Scientist: The target is a putative pterin-4-alpha-carbinolamine dehydratase from an Actinomycetes bacterium.

Target sequence: MRPQLLTAIELPSQLALIPQWDSNGISISRNFHASSFPAVISWVVSIATESERVDHHPDLDIRWTTLHVILSSHDLGGLTQRDIDLAITIDLICR

Starting minibinder: EKKKYIVIRIYLGGKFGKLYIEIRFGSDDDDEGALDDLYFLLKDLVEAVVAGDEDAVEAAVDALERRFPRR

Predicted structure:
Amino acid sequence: MRPQLLTAIELPSQLALIPQWDSNGISISRNFHASSFPAVISWVVSIATESERVDHHPDLDIRWTTLHVILSSHDLGGLTQRDIDLAITIDLICR
Amino acid sequence: EKKKYIVIRIYLGGKFGKLYIEIRFGSDDDDEGALDDLYFLLKDLVEAVVAGDEDAVEAAVDALERRFPRR
């Protein structure tokens, strides 16, 4: 367990692993476009499952078949390795 | 500290009017069946939406909000 904020030196190389995510330095977010409503809901279930496994929880907004994901380490007020790692996994879930 | 949950917002809009769901999902309350319940209740929602059954959609939304109240 090592919940530390990514430093200003570390953050650019970590964000380079998830280039389709938007960052304001405190949170990251991305939109994913599913082919159908069943598909977007299957993504939600998979994300919820992984979030419980790693004990790190995003916020999810679904507008019909578009999923908007927001990640932050709220307890630290910024981004940690947990945000980056979960974003990588979510990219794989929602491919 | 109460960051151990996911806020899930679903906007169905259009076809089902302005139907909106907001739920909180997380394991902080020793809720061992929560993930299974989420899965089956969302599956019920999907089936209702695919069927175009507005009454079934409303029932599925109500069940989700009762099981996972937003606060």

Colleague: All structures and binding outcomes here are computed predictions, untested by experiment.

Scientist: The first step is K3R, in the binder's N-terminal loop. What happens?

Colleague: It is predicted to be neutral. Like lysine, arginine rests against target H74, and it adds a salt bridge to D59 and a hydrogen bond to H57. Binder V7 loses its hydrogen bond to D59, which may offset those gains.

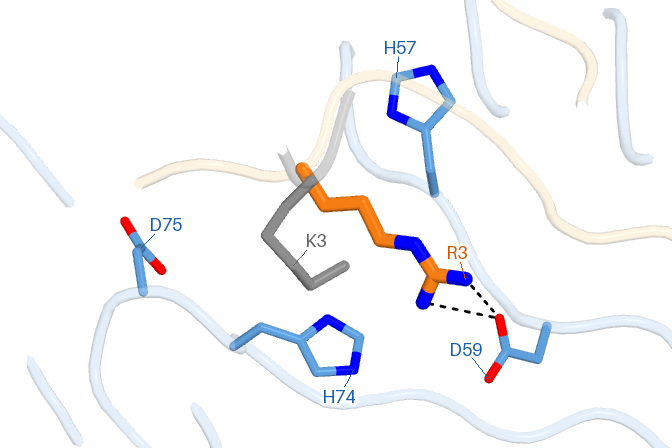
K3R near target H57, D59, H74 and D75, with the old side chain gray, the new one orange and target residues blue. These views use one predicted model apiece and draw its polar contacts as dashes; the description keeps to bonds found in a majority of the models.

Scientist: What about I6R, on the binder's first strand?

Colleague: The modelled interface deteriorates sharply. Isoleucine nestles among target A48, S51, H57, P58 and L60. Arginine keeps only H57 and forms a salt bridge with E52, while binder S27 loses its hydrogen bond to E52. This largely nonpolar pocket probably suits a charged group poorly.

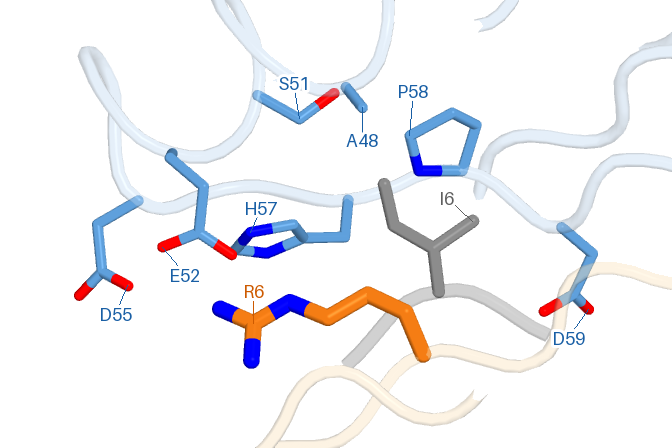
I6R with target A48, S51, E52, H57 and P58.

Scientist: And K4R, back in the loop?

Colleague: That is predicted to be beneficial, and it enters the parent sequence, the best design so far. Both residues form a salt bridge with target D55, but binder K2 now also touches D75. Arginine's broader charged group may position the loop better.

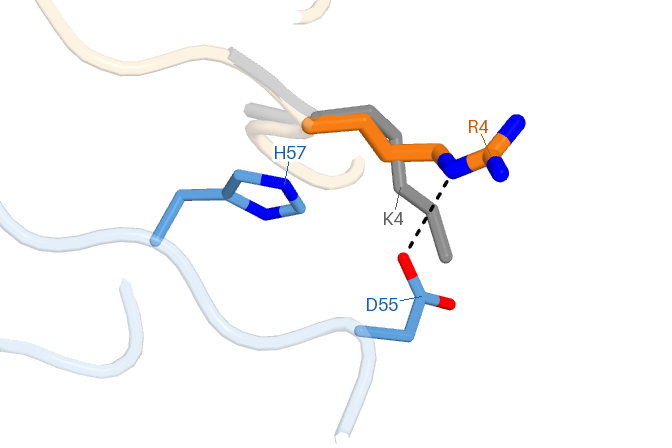
K4R beside target D55 and H57.

Scientist: How does V7F fare on the first strand?

Colleague: It is computed to be neutral. Either residue lies against target D59 and hydrogen-bonds through its backbone to D59 and L60. Those bonds need no particular side chain, so the ring appears to add little.

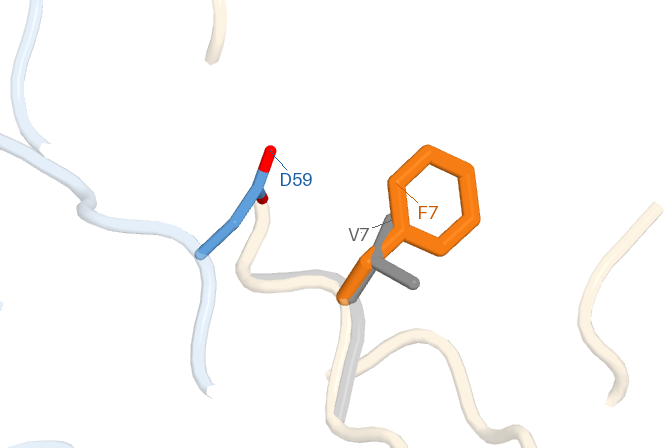
V7F next to target D59.

Scientist: Suppose I10L on that strand comes with L38N in the first helix.

Colleague: The pair is predicted to be strongly deleterious, and the binder can no longer be placed reliably. In the parent, I10 contacts target F37 and I62, while L38 only grazes A48. Leucine may fit differently, or polar asparagine may disturb the binder's core, but this step cannot separate them.

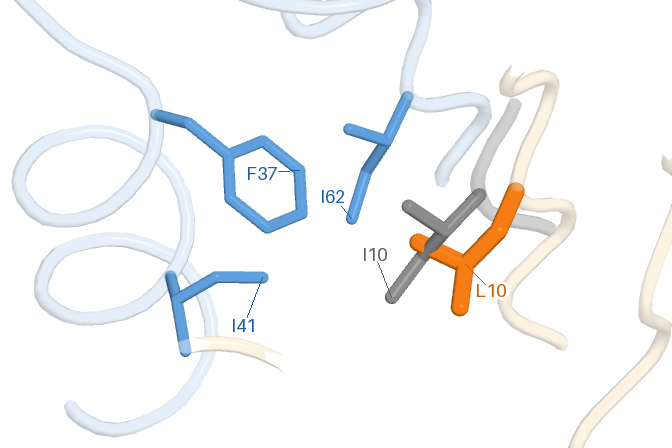
I10L with target F37, I41 and I62.

Scientist: What do R9E and F25V do, on the first and second strands?

Colleague: Together they are expected to hurt badly. Glutamate keeps the backbone pairing with target L60 and I62, but replaces a salt bridge to D61 with like charges close together. Valine touches H57 instead of A48 and E52, which the larger ring reached. Repulsion and lost packing could both contribute.

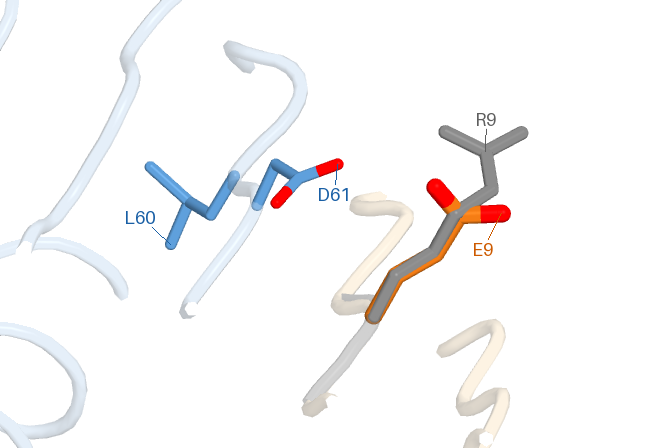
R9E near target L60 and D61.

Scientist: Does V7R make a difference?

Colleague: The predicted interface quality is about the same. Arginine retains valine's contacts with target D59 and L60, again suggesting that the backbone matters most here.

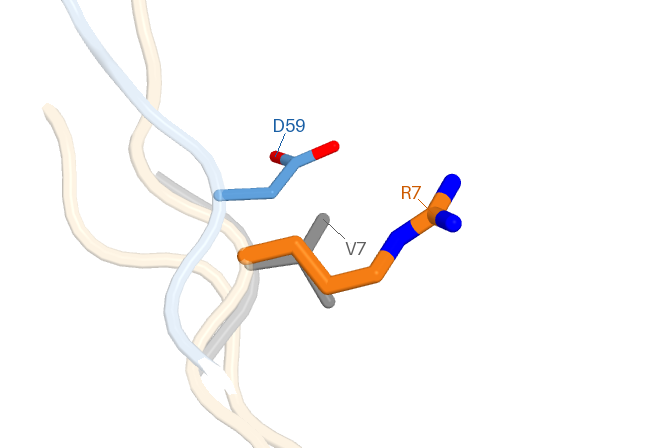
V7R beside target D59.

Scientist: How about I6N with F25W?

Colleague: That combination is computed to be highly unfavorable. Asparagine hydrogen-bonds to target H57, D59 and H74 but gives up A48 and L60. Tryptophan moves into the pocket isoleucine occupied, and binder K2 loses its bonds to D55. The new hydrogen bonds apparently cannot pay for the rearrangement, though neither change can be blamed alone.

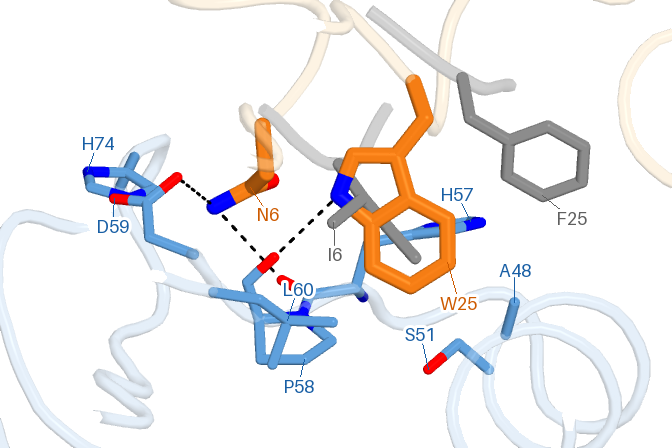
I6N and F25W among target A48, S51, H57, P58, D59, L60 and H74.

Scientist: What if the loop carries K2A and K3A?

Colleague: The modelled interface deteriorates greatly. In the current parent, K2 bonds to target D55 and touches D75, while K3 bonds to H57 and D59 and leans on H74. Neither alanine holds a lasting contact, and binder V7 lets go of D59. This acidic patch seems to need long, positive side chains.

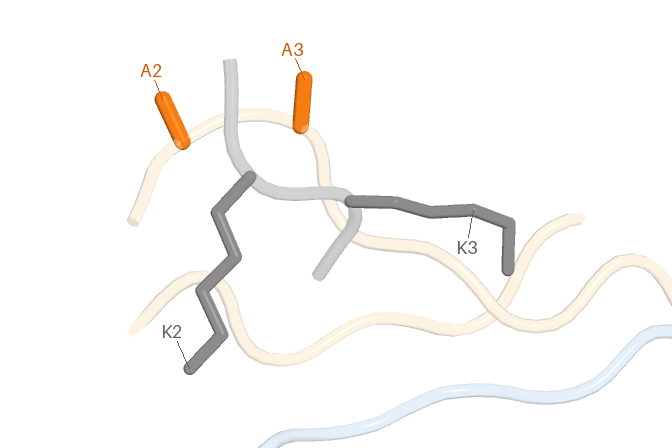
K2A and K3A, with the old binder laid onto the new pose and no target residue near enough to draw.

Scientist: And I8D on the first strand, with F16L in the following loop?

Colleague: They are predicted to be very deleterious. Isoleucine meets target V44, whereas aspartate finds no stable partner. Leucine only brushes W64, where phenylalanine had no firm contact. The binder shifts, and its K2 leaves D55 and D75. A charge facing a hydrophobic surface is a plausible cause, although the changes are not isolated.

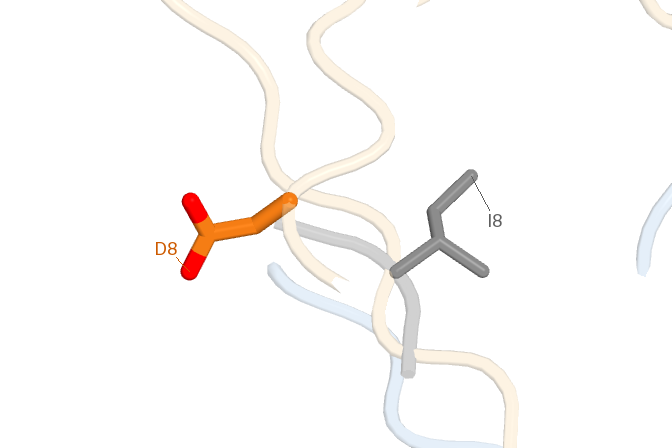
I8D, with the old binder laid onto the new pose and no target residue within drawing range.

Scientist: What comes of I6M with E47D, in the first helix?

Colleague: The modelled interface improves, and both join K4R in the parent sequence. Methionine touches target A48, H57, P58 and L60, as isoleucine does, and neither acid at position 47 engages the target. A flexible nonpolar chain may fill the pocket better, but the contacts do not show which change helps.

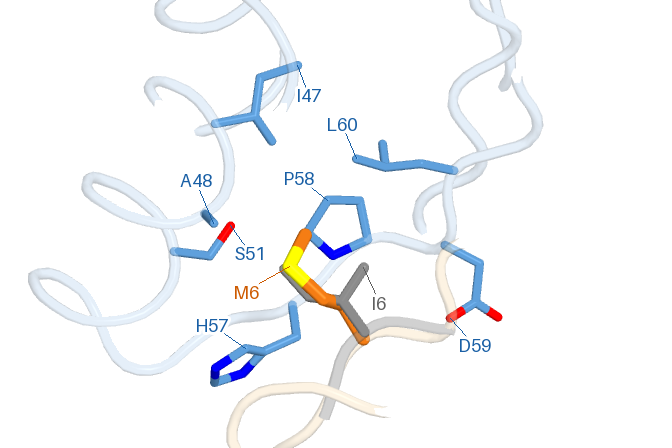
I6M surrounded by target residues including A48, H57, P58 and L60.

Scientist: What about L45N, in the same helix?

Colleague: It is expected to hurt. Leucine sits against target F37, which asparagine scarcely reaches, and binder L12 loses contact with W64. A smaller, polar residue probably loosens the cluster around these aromatic rings.

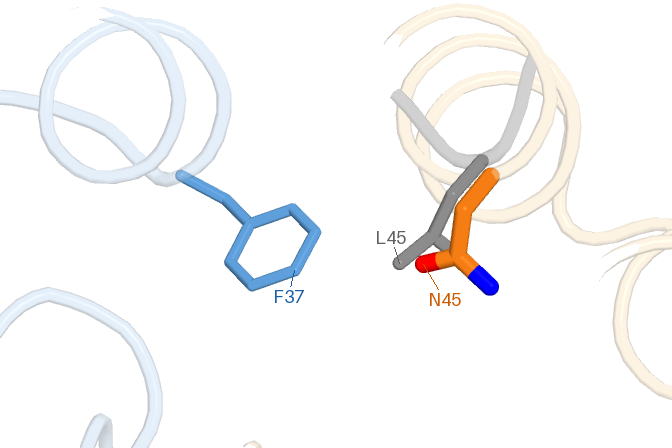
L45N facing target F37.

Scientist: How do the loop changes K2R and F16Y compare?

Colleague: They are predicted to be neutral together. Arginine preserves lysine's contacts with target D55 and D75, and likewise sits near the positive R82. Tyrosine drops phenylalanine's faint touch on W64, and binder V50 loses P38, at little apparent cost.

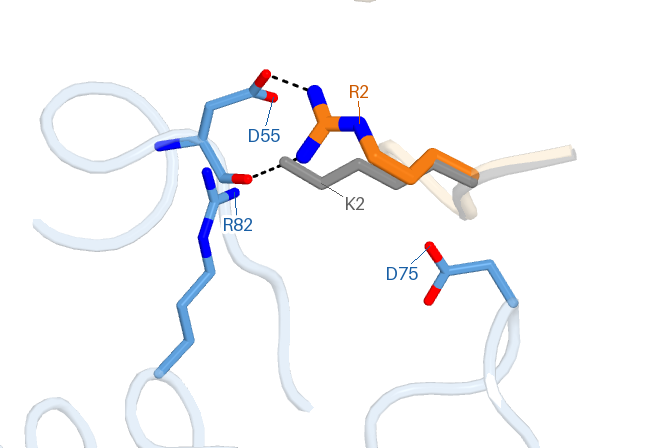
K2R with target D55, D75 and R82.

Scientist: And Y39K, in the first helix?

Colleague: The modelled interface holds steady. Lysine contacts target V45 just as tyrosine does, presumably through its hydrocarbon stem, so a ring seems unnecessary here.

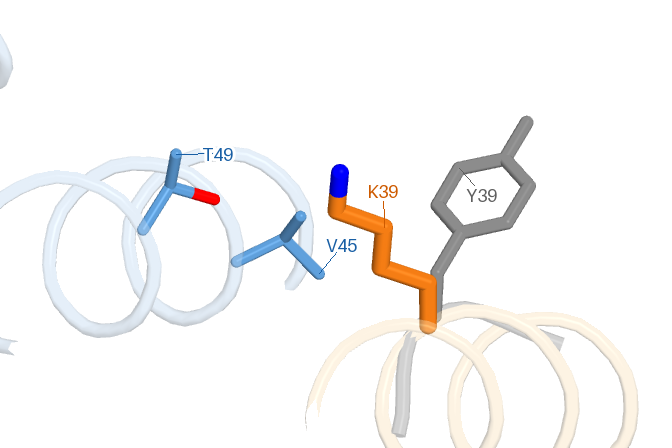
Y39K near target V45 and T49.

Scientist: What happens with E1Q and K3R at the N-terminus?

Colleague: This step is computed to be neutral. Glutamine, like glutamate, only skims target D75. Arginine keeps the D59 salt bridge and the H74 contact, trading a hydrogen bond to H57 for one to H74. Either positive residue seems to serve at position 3.

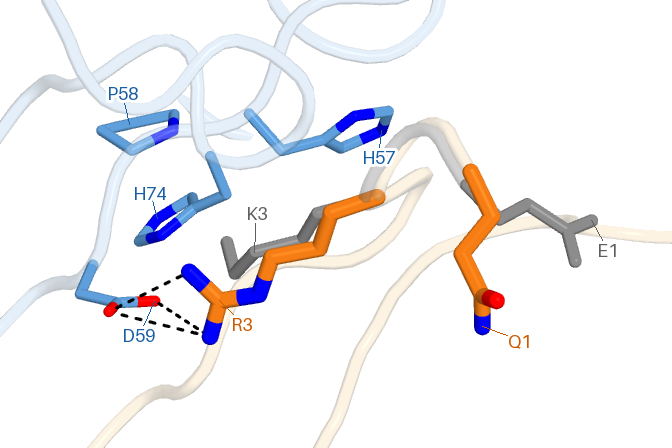
K3R and E1Q, shown with target H57, P58, D59 and H74.

Scientist: What does R9K do on the first strand?

Colleague: It is expected neither to help nor to hurt. Lysine loses arginine's contact and salt bridge with target D61, but backbone pairing with L60 and I62 survives. That bridge therefore looks dispensable, and its loss alone is unlikely to explain the result for R9E with F25V.

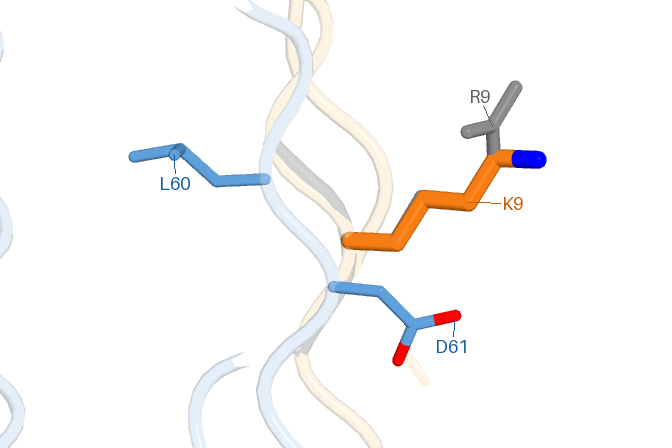
R9K beside target L60 and D61.

Scientist: And V7R, now on the parent containing M6 and D47?

Colleague: It is again predicted to be neutral. The backbone bonds persist and arginine gains a salt bridge to target D59, but binder R9 loses its bridge to D61. The two may roughly cancel.

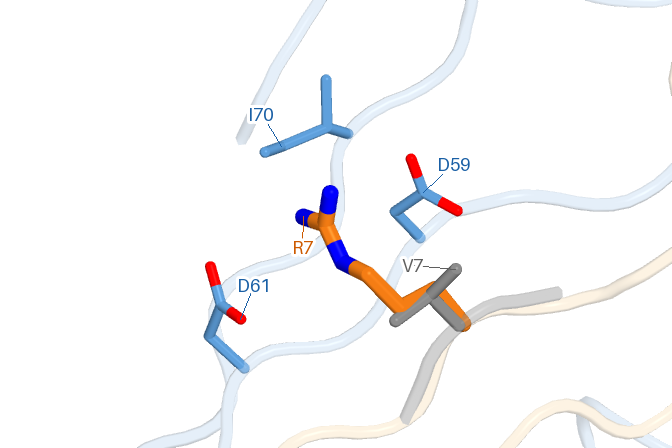
V7R with target D59, D61 and I70.

Scientist: How about Y5R, just before the first strand?

Colleague: That is computed to be unfavorable. Tyrosine makes only glancing contact with target H57, and arginine with H57 and D59. The loop's contacts shift, however: binder R4 gains D59 and H74, while K2 loses its salt bridge to D55 and K3 its hydrogen bond to H57. Another positive charge may unsettle the loop.

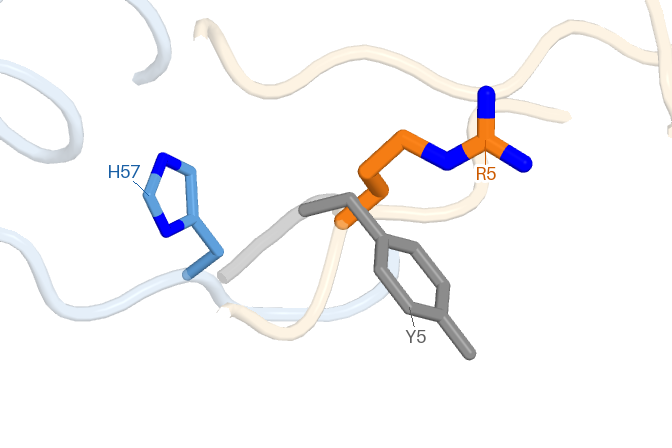
Y5R near target H57.

Scientist: Which design comes out best overall?

Colleague: The one carrying K4R, I6M and E47D. Its interface is modelled with confidence and predicted to be better than the starting one.

Final sequence: EKKRYMVIRIYLGGKFGKLYIEIRFGSDDDDEGALDDLYFLLKDLVDAVVAGDEDAVEAAVDALERRFPRR

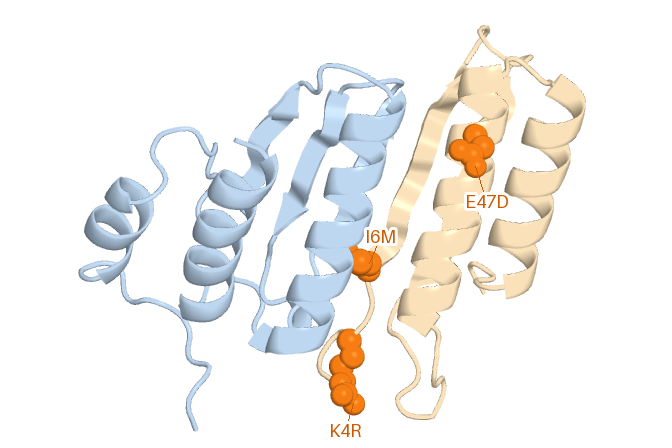
The final complex, with the target pale blue, the binder pale orange and side chains that differ from the start as orange spheres.

Scientist: So what does this target want from a binder?

Colleague: The predictions favor a strand that pairs with target L60, I62 and W64 through the backbones of binder positions 7, 9 and 11. Side chains at 7 and 9 have some freedom, though an acid next to target D61 looks risky.

They also favor nonpolar packing beside that strand: methionine or isoleucine at binder position 6 for the pocket of target A48, H57, P58 and L60, with binder F25 alongside and I8 against target V44. Binder I10, L12, L42, L45, V46 and V49 cover the hydrophobic surface around target F37, I41 and W64.

In the N-terminal loop, they favor lysine or arginine at positions 2 and 3 and arginine at 4, facing target D55, D59 and D75. They argue against trimming both 2 and 3 to alanine, adding arginine at 5 or 6, or putting asparagine at 45. Polar residues at 8 and 38 are also suspect, though only from paired changes. An extra salt bridge or hydrogen bond is not expected to help when it displaces contacts already in place.